Interviewer: The target is bis(5'-nucleosyl)-tetraphosphatase [asymmetrical] from Lactobacillaceae.

Target sequence: MINEIDGGTIAFQFKDNQPLYLLLKSATSNFWGYPKGHVEGNETLQQAAQRELREETGIRADIDDGFHFKVEYDMKNGHHKEVTFFVTEVPVGTPVTKQDEEISEYRWCTYDEALKLVTYDNLLPPLKKANKYIEEHYVK

Starting minibinder: SIALIVYLIIRPILLQRIKAIDQGKIPIEVNIEGEGAEKQKEIKKLVMKKLIFKFFREQEEKERTGKFTLENVLRKFKKLIRRLFRIIHGDP

Computed backbone of the complex, before any changes:
């Protein structure tokens, strides 16, 4: 069993006292999800998450050290994947430059929109926990 | 340099991969049935070729500007292979 280790981000903009979440649509599968990718070299999970956010969306933002959520699943190739999601605040007005080869669409979604839009059910728990964390630490 | 030798080995392998994609020799999985299935396969073929050519452009630019290292060539090649595999098999 080969383990694939990914870092990812639940990126949000805080607008009108509610978070808007960044979702990406795959050009090849039409699946919606969060930015994520494989850990490279000697990077930490946070470094991988930050780098993949930048590579897929052009966004440069710091990872919030107070939150993480791990999602695990088996892939068709027999590999086991672990994705650790962090949260990061992205200022309103930050441009998105999506990686056009693999990403057909991006969207800043309300919590309720994101719950309906993500393709895989295992992406729901990290969003729910992230939303609660953001409410507790970013809302005044 | 060792980086250039490795790249010159990799490049024809990836060109052969492009040829196999064009000839329909790669069994591409789809998650759409019926009429949309063939369109998804064509999109996957196009995306895979775009990723391979992007790898060529990026490595050849690094060679031209003096930023060409074996570590980076191998790292980017591994990343490309993972992306191609994910596209072929539809893994998230």
């Amino acid at each position: 069993m080969i383990n694939e280790i990914d870092g990812g981000t639940i990126a949000f903009q805080f607008k009108d006292n509610q978070p808007l979440y960044l979702l990406l649509k795959s050009a090849t599968s039409n699946f919606w999800g969060y930015p994520k990718g494989h850990v490279e070299g000697n990077e930490t999970l946070q470094q991988a998450a930050q780098r993949e956010l930048r590579e897929e969306t052009g966004i440069r933002a710091d990872i919030d050290d107070g939150f993480h959520f791990k999602v695990e699943y088996d892939m068709k190739n027999g590999h086991h994947k672990e994705v650790t999601f962090f949260v990061t605040e992205v200022p309103v007005g930050t441009p998105v430059t999506k990686q056009d080869e693999e990403i057909s669409e991006y969207r800043w979604c309300t919590y309720d929109e994101a719950l309906k839009l993500v393709t895989y059910d295992n992406l729901l728990p990290p969003l729910k926990k992230a939303n609660k964390y953001i409410e507790e630490h970013y809302v005044k | 340099s060792i980086a250039l030798i490795v790249y010159l080995i990799i490049r024809p392998i990836l060109l052969q991969r492009i040829k196999a994609i064009d000839q329909g020799k790669i069994p591409i999985e789809v998650n759409i049935e019926g009429e949309g299935a063939e369109k998804q396969k064509e999109i996957k073929k196009l995306v895979m070729k775009k990723l391979i050519f992007k790898f060529f452009r990026e490595q050849e630019e690094k060679e031209r500007t003096g930023k060409f290292t074996l570590e980076n060539v191998l790292r980017k090649f591994k990343k490309l292979i993972r992306r191609l595999f994910r596209i072929i098999h539809g893994d998230p």

Every structure and outcome here comes from prediction rather than measurement.

The first trial makes two changes to the binder, I32->L and K54->A. In a loop, I32 grazes the target's N30, while K54 on helix 2 forms a salt bridge with its E101. What happens?

Designer: The modelled interface deteriorates, so the start remains the parent, the design we build on. L32 still grazes N30, but alanine cannot pair with E101. That loss is the likelier cause, though neither change is tested alone. New salt bridges from binder D91 to target K36 and K81 do not compensate.

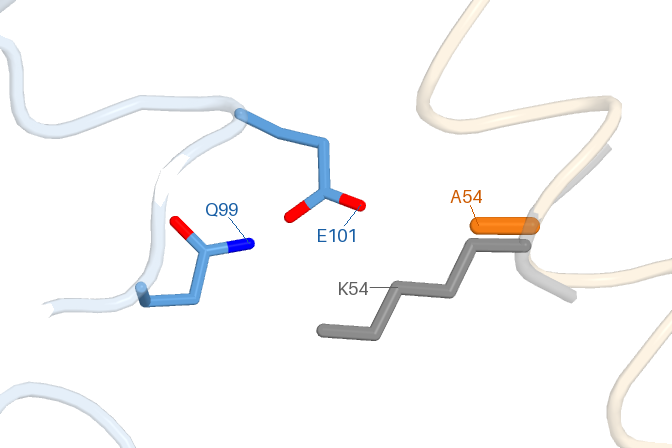
K54->A near target Q99 and E101, with the old side chain gray, the new one orange and target residues blue. Only one of the repeated predictions is pictured each time, with dashes for its possible hydrogen bonds; some don't hold up in repeat predictions, and the text doesn't count them.

Interviewer: What about L46->E, on helix 2, where the leucine has no lasting contact with the target?

Designer: It is predicted to be harmless but no help, and is not kept. Binder K50 now rests against target E101, but the glutamate finds no steady partner, which may be why it matters little.

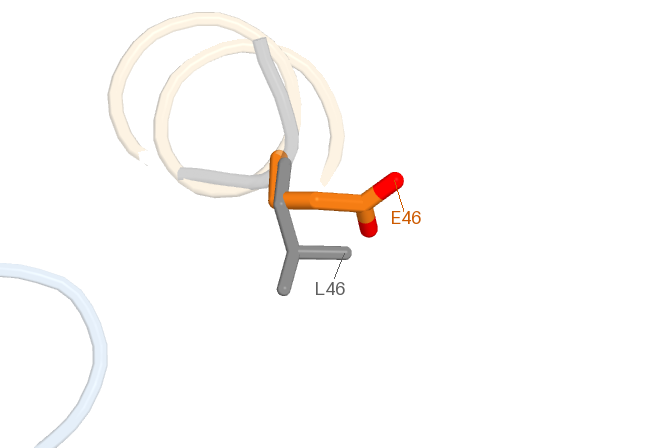
L46->E, with no target residue near enough to draw.

Interviewer: On helix 3, R82 lies against target H38 and F85 against target N77. How do R82->Y and F85->Q fare together?

Designer: The modelled interface improves, and this becomes the parent. Y82 contacts target E4 as well as H38, Q85 only brushes target N77 and H79, and binder H89 settles against N77. The ring's broader packing may help, but the two changes share the credit.

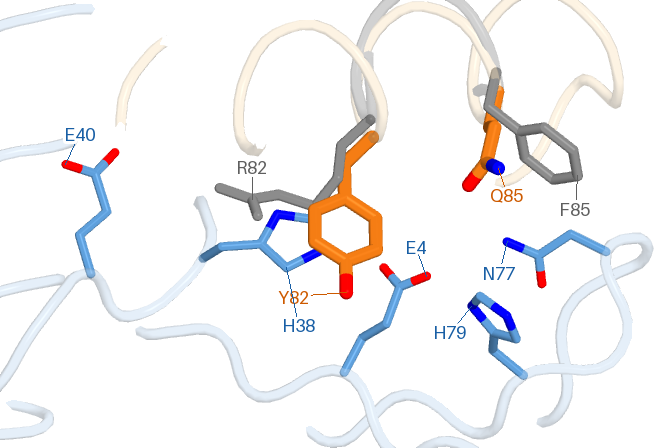
R82->Y and F85->Q with target E4, H38, E40, N77 and H79.

Interviewer: In the binder's tail, D91 touches target M75 and K76 and hydrogen-bonds to the backbone of K76 and N77. What does D91->E do?

Designer: It is predicted to be harmful, so D91 stays. Glutamate keeps the packing and the K76 bond but loses the N77 bond. Binder R86 and H89 also let go of target E102 and N77, respectively. The charge is the same, so the extra length probably spoils the fit.

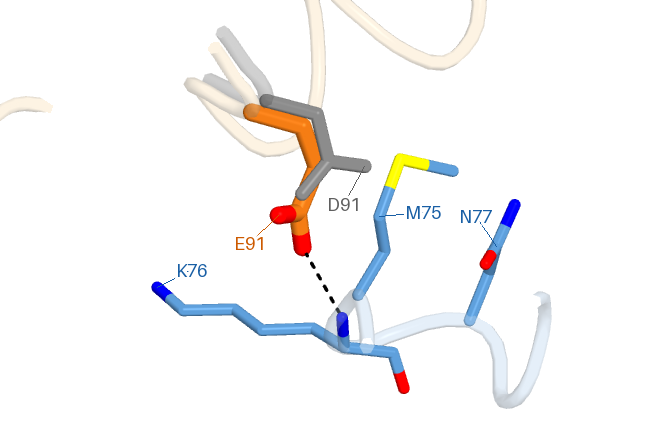
D91->E beside target M75, K76 and N77.

Interviewer: And Q40->R with Y82->D? Q40, on helix 2, hydrogen-bonds to the backbone of target T28, and Y82 covers target E4 and H38.

Designer: The modelled interface deteriorates sharply, and both are dropped. R40 merely skims target T28, S29 and N30, and D82 hardly reaches H38. Losing a hydrogen bond and the ring's packing together could explain it.

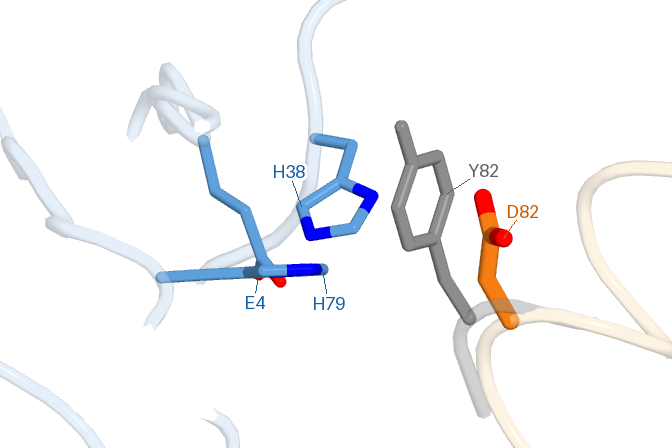
Y82->D with target E4, H38 and H79.

Interviewer: K44, also on helix 2, leans on target T28. What comes of K44->Y?

Designer: It is predicted to be very harmful, and the lysine stays. The binder can no longer be placed reliably, so there are no contacts to interpret. Perhaps this spot needs a slender or positively charged side chain.

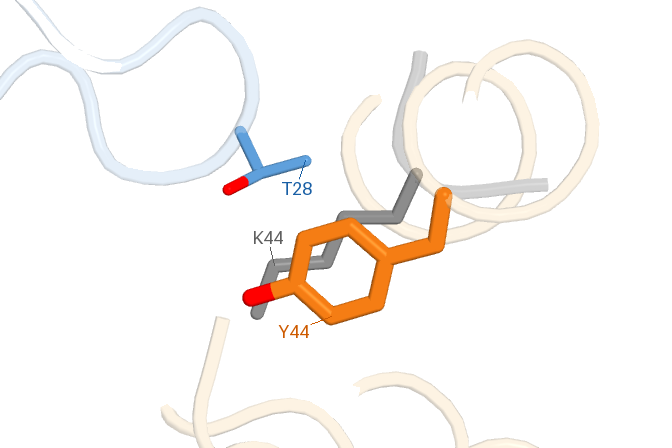
K44->Y beside target T28.

Interviewer: Back to D91 and its hold on target M75, K76 and N77. What about D91->N?

Designer: The modelled interface deteriorates, leaving the parent as it is. N91 retains only the M75 contact, with both backbone bonds gone. Asparagine is about the size of aspartate, so the position seems to need the charge as well as the short reach.

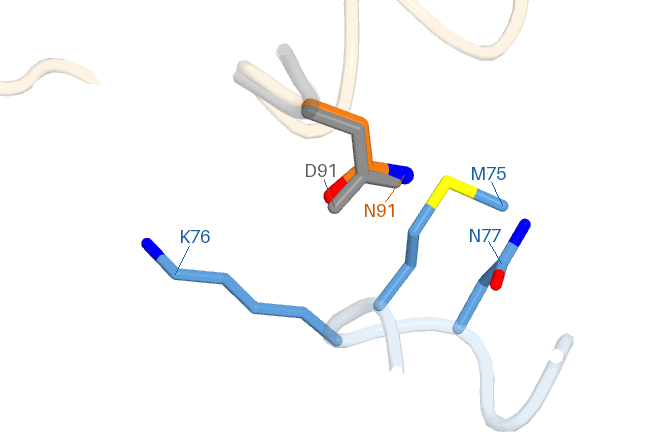
D91->N beside target M75, K76 and N77.

Interviewer: R86, on helix 3, pairs with target E102 but sits near the like charge of target K81. How does R86->M do?

Designer: It is predicted to be harmless, without enough benefit to keep. Methionine nestles against target M75, and binder Y82 gains hydrogen bonds to target E4 and K81. These gains and the relief from repulsion may just offset the lost salt bridge.

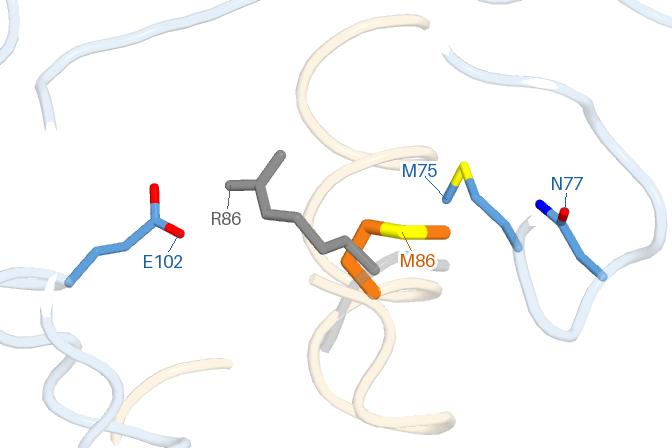
R86->M with target M75, N77 and E102.

Interviewer: What about Y82->S, replacing the ring that lies on target E4 and H38?

Designer: That is predicted to be harmful, so tyrosine remains. Serine hydrogen-bonds to H38 but gives up the packing, which suggests that covering this surface is worth more than a small polar contact.

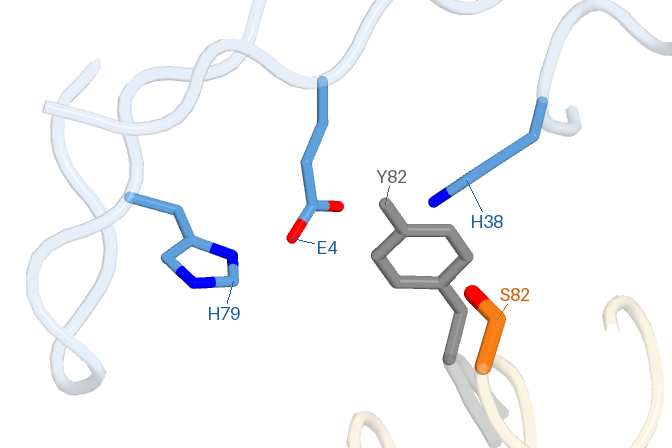
Y82->S with target E4, H38 and H79.

Interviewer: And R86->H, again replacing the arginine near target E102 and K81?

Designer: It is predicted to be helpful and joins the parent. Histidine touches target M75, as methionine does, and adds its own hydrogen bond to target E4. A mostly neutral ring that can do both probably suits a site next to a lysine.

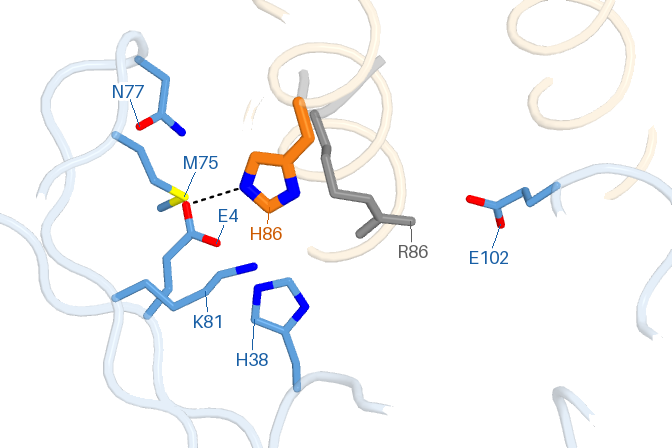
R86->H among target E4, H38, M75, N77, K81 and E102.

Interviewer: The binder's R75, on helix 3, lies against target E40 and forms a salt bridge with it. What follows from R75->I?

Designer: The modelled interface improves, and I75 is carried forward. Isoleucine keeps the packing against E40 without the salt bridge. The contacts do not explain the gain.

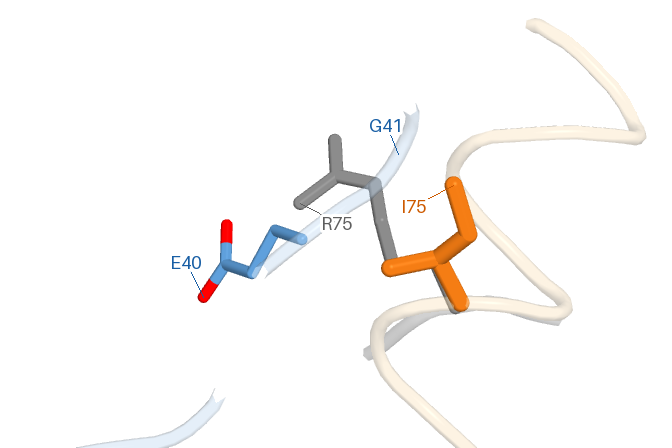
R75->I beside target E40 and G41.

Interviewer: Next are Y82->F and D91->N. In this parent Y82 touches target E4, H38 and H79, while D91 still holds target M75, K76 and N77.

Designer: Together they are predicted to be very harmful, and neither is kept. Phenylalanine preserves the ring's contacts, but N91 loses the K76 packing and the N77 bond. Binder Q85 also releases N77, and binder H89 releases K76. I suspect the asparagine, given its earlier result, though the missing hydroxyl may contribute.

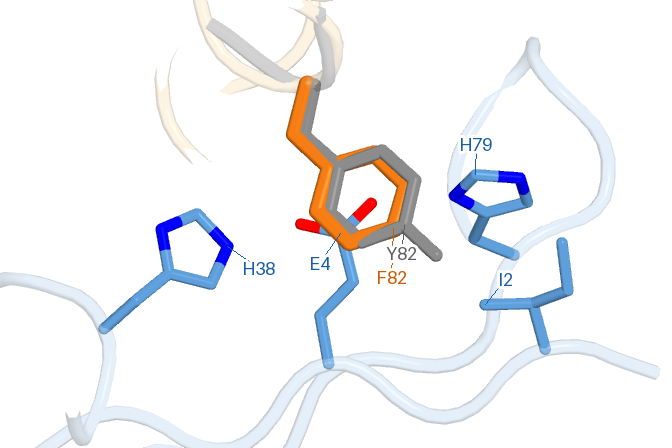
Y82->F with target I2, E4, H38 and H79.

Interviewer: R83, on helix 3, both rests on target E102 and pairs with its charge. What does R83->I do?

Designer: The modelled interface holds about level, and the parent keeps R83. Isoleucine scarcely reaches E102, while binder P92 picks up target F31. This salt bridge appears dispensable.

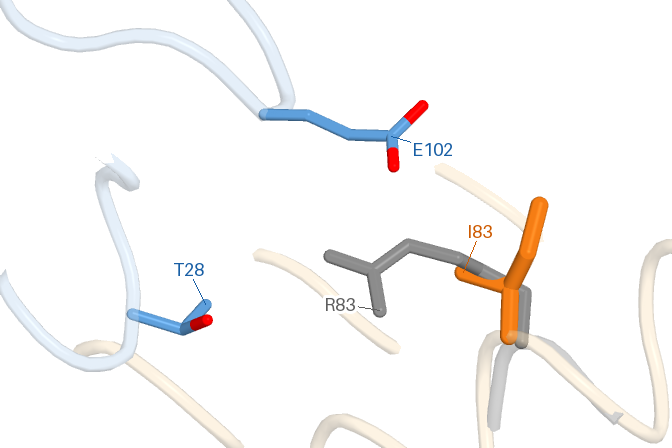
R83->I near target T28 and E102.

Interviewer: How about Q85->K with H86->S? Q85 now touches and hydrogen-bonds to target N77, and H86 engages target E4 and M75.

Designer: The pair is predicted to be harmful and is set aside. K85 only grazes N77, and serine, probably too short, makes no lasting contact. Either loss could be responsible.

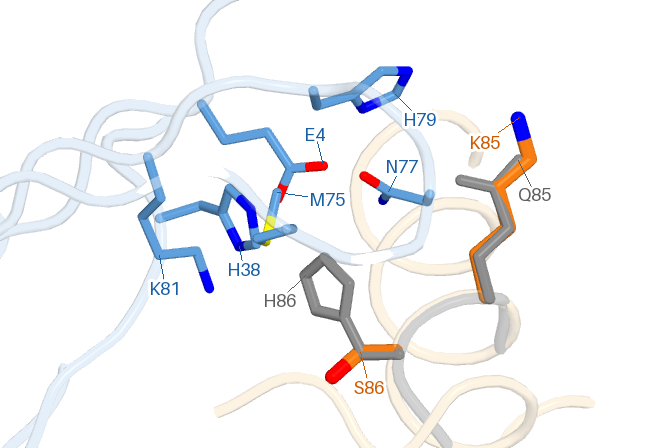
Q85->K and H86->S among target E4, H38, M75, N77, H79 and K81.

Interviewer: What about K44->L, where the lysine meets target T28?

Designer: The modelled interface deteriorates badly, so K44 stays. Leucine still touches T28, and binder R83 gains a hydrogen bond there, but binder N31 and P92 lose theirs to target S29 and K81, respectively. As with tyrosine, lysine's charge or flexibility may be missed, though the local contact does not show why.

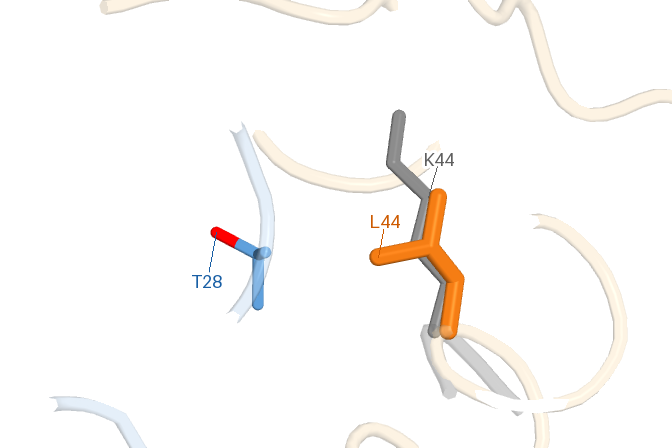
K44->L beside target T28.

Interviewer: And I75->Q with H86->E? I75 sits against target E40, and H86 has its contacts with target E4 and M75.

Designer: These are predicted to be harmful, and the parent stands. Q75 only brushes target E40 and G41. E86 forms a salt bridge with target K81 but brings a negative charge close to E4. Repulsion and lost packing plausibly outweigh the bridge, though the two changes cannot be separated.

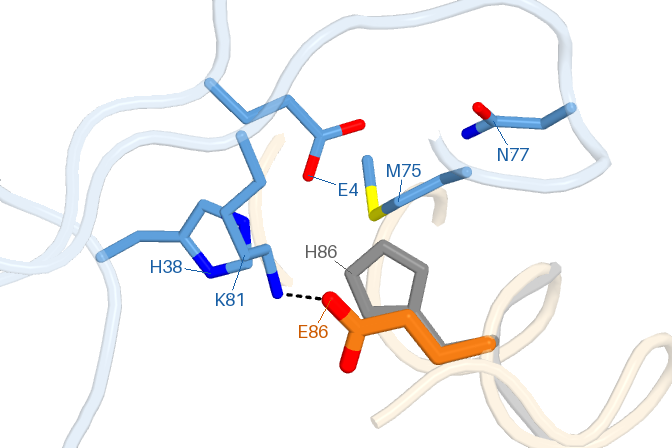
H86->E among target E4, H38, M75, N77 and K81.

Interviewer: Which design comes out best overall?

Designer: The one carrying R75->I, R82->Y, F85->Q and R86->H. Its interface is confidently modelled and predicted to be far better than the start's.

Its sequence: SIALIVYLIIRPILLQRIKAIDQGKIPIEVNIEGEGAEKQKEIKKLVMKKLIFKFFREQEEKERTGKFTLENVLIKFKKLIYRLQHIIHGDP

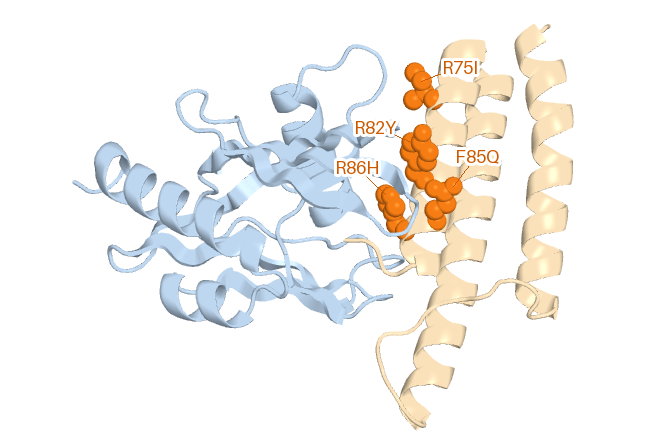
The final complex, with the target pale blue, the binder pale orange and side chains that differ from the start as orange spheres.

Interviewer: So what does this target want from a binder?

Designer: Along helix 3, the predictions favor tyrosine at 82 against target E4, H38 and H79, histidine at 86 reaching target E4 and M75, and isoleucine at 75 against target E40. Glutamine at 85 fits beside target N77, though it is never tested alone. In the tail, they favor a short, charged aspartate at 91 for the backbone of target K76 and N77. On helix 2, they favor keeping K44 against target T28 and, less certainly, Q40 and K54.

They argue against small side chains at 82, glutamate or asparagine at 91, tyrosine or leucine at 44, and probably serine or glutamate at 86. The binder's salt bridges at 75, 83 and 86 can each go without predicted harm, so close packing and well-placed hydrogen bonds seem to count for more there than pairing charges.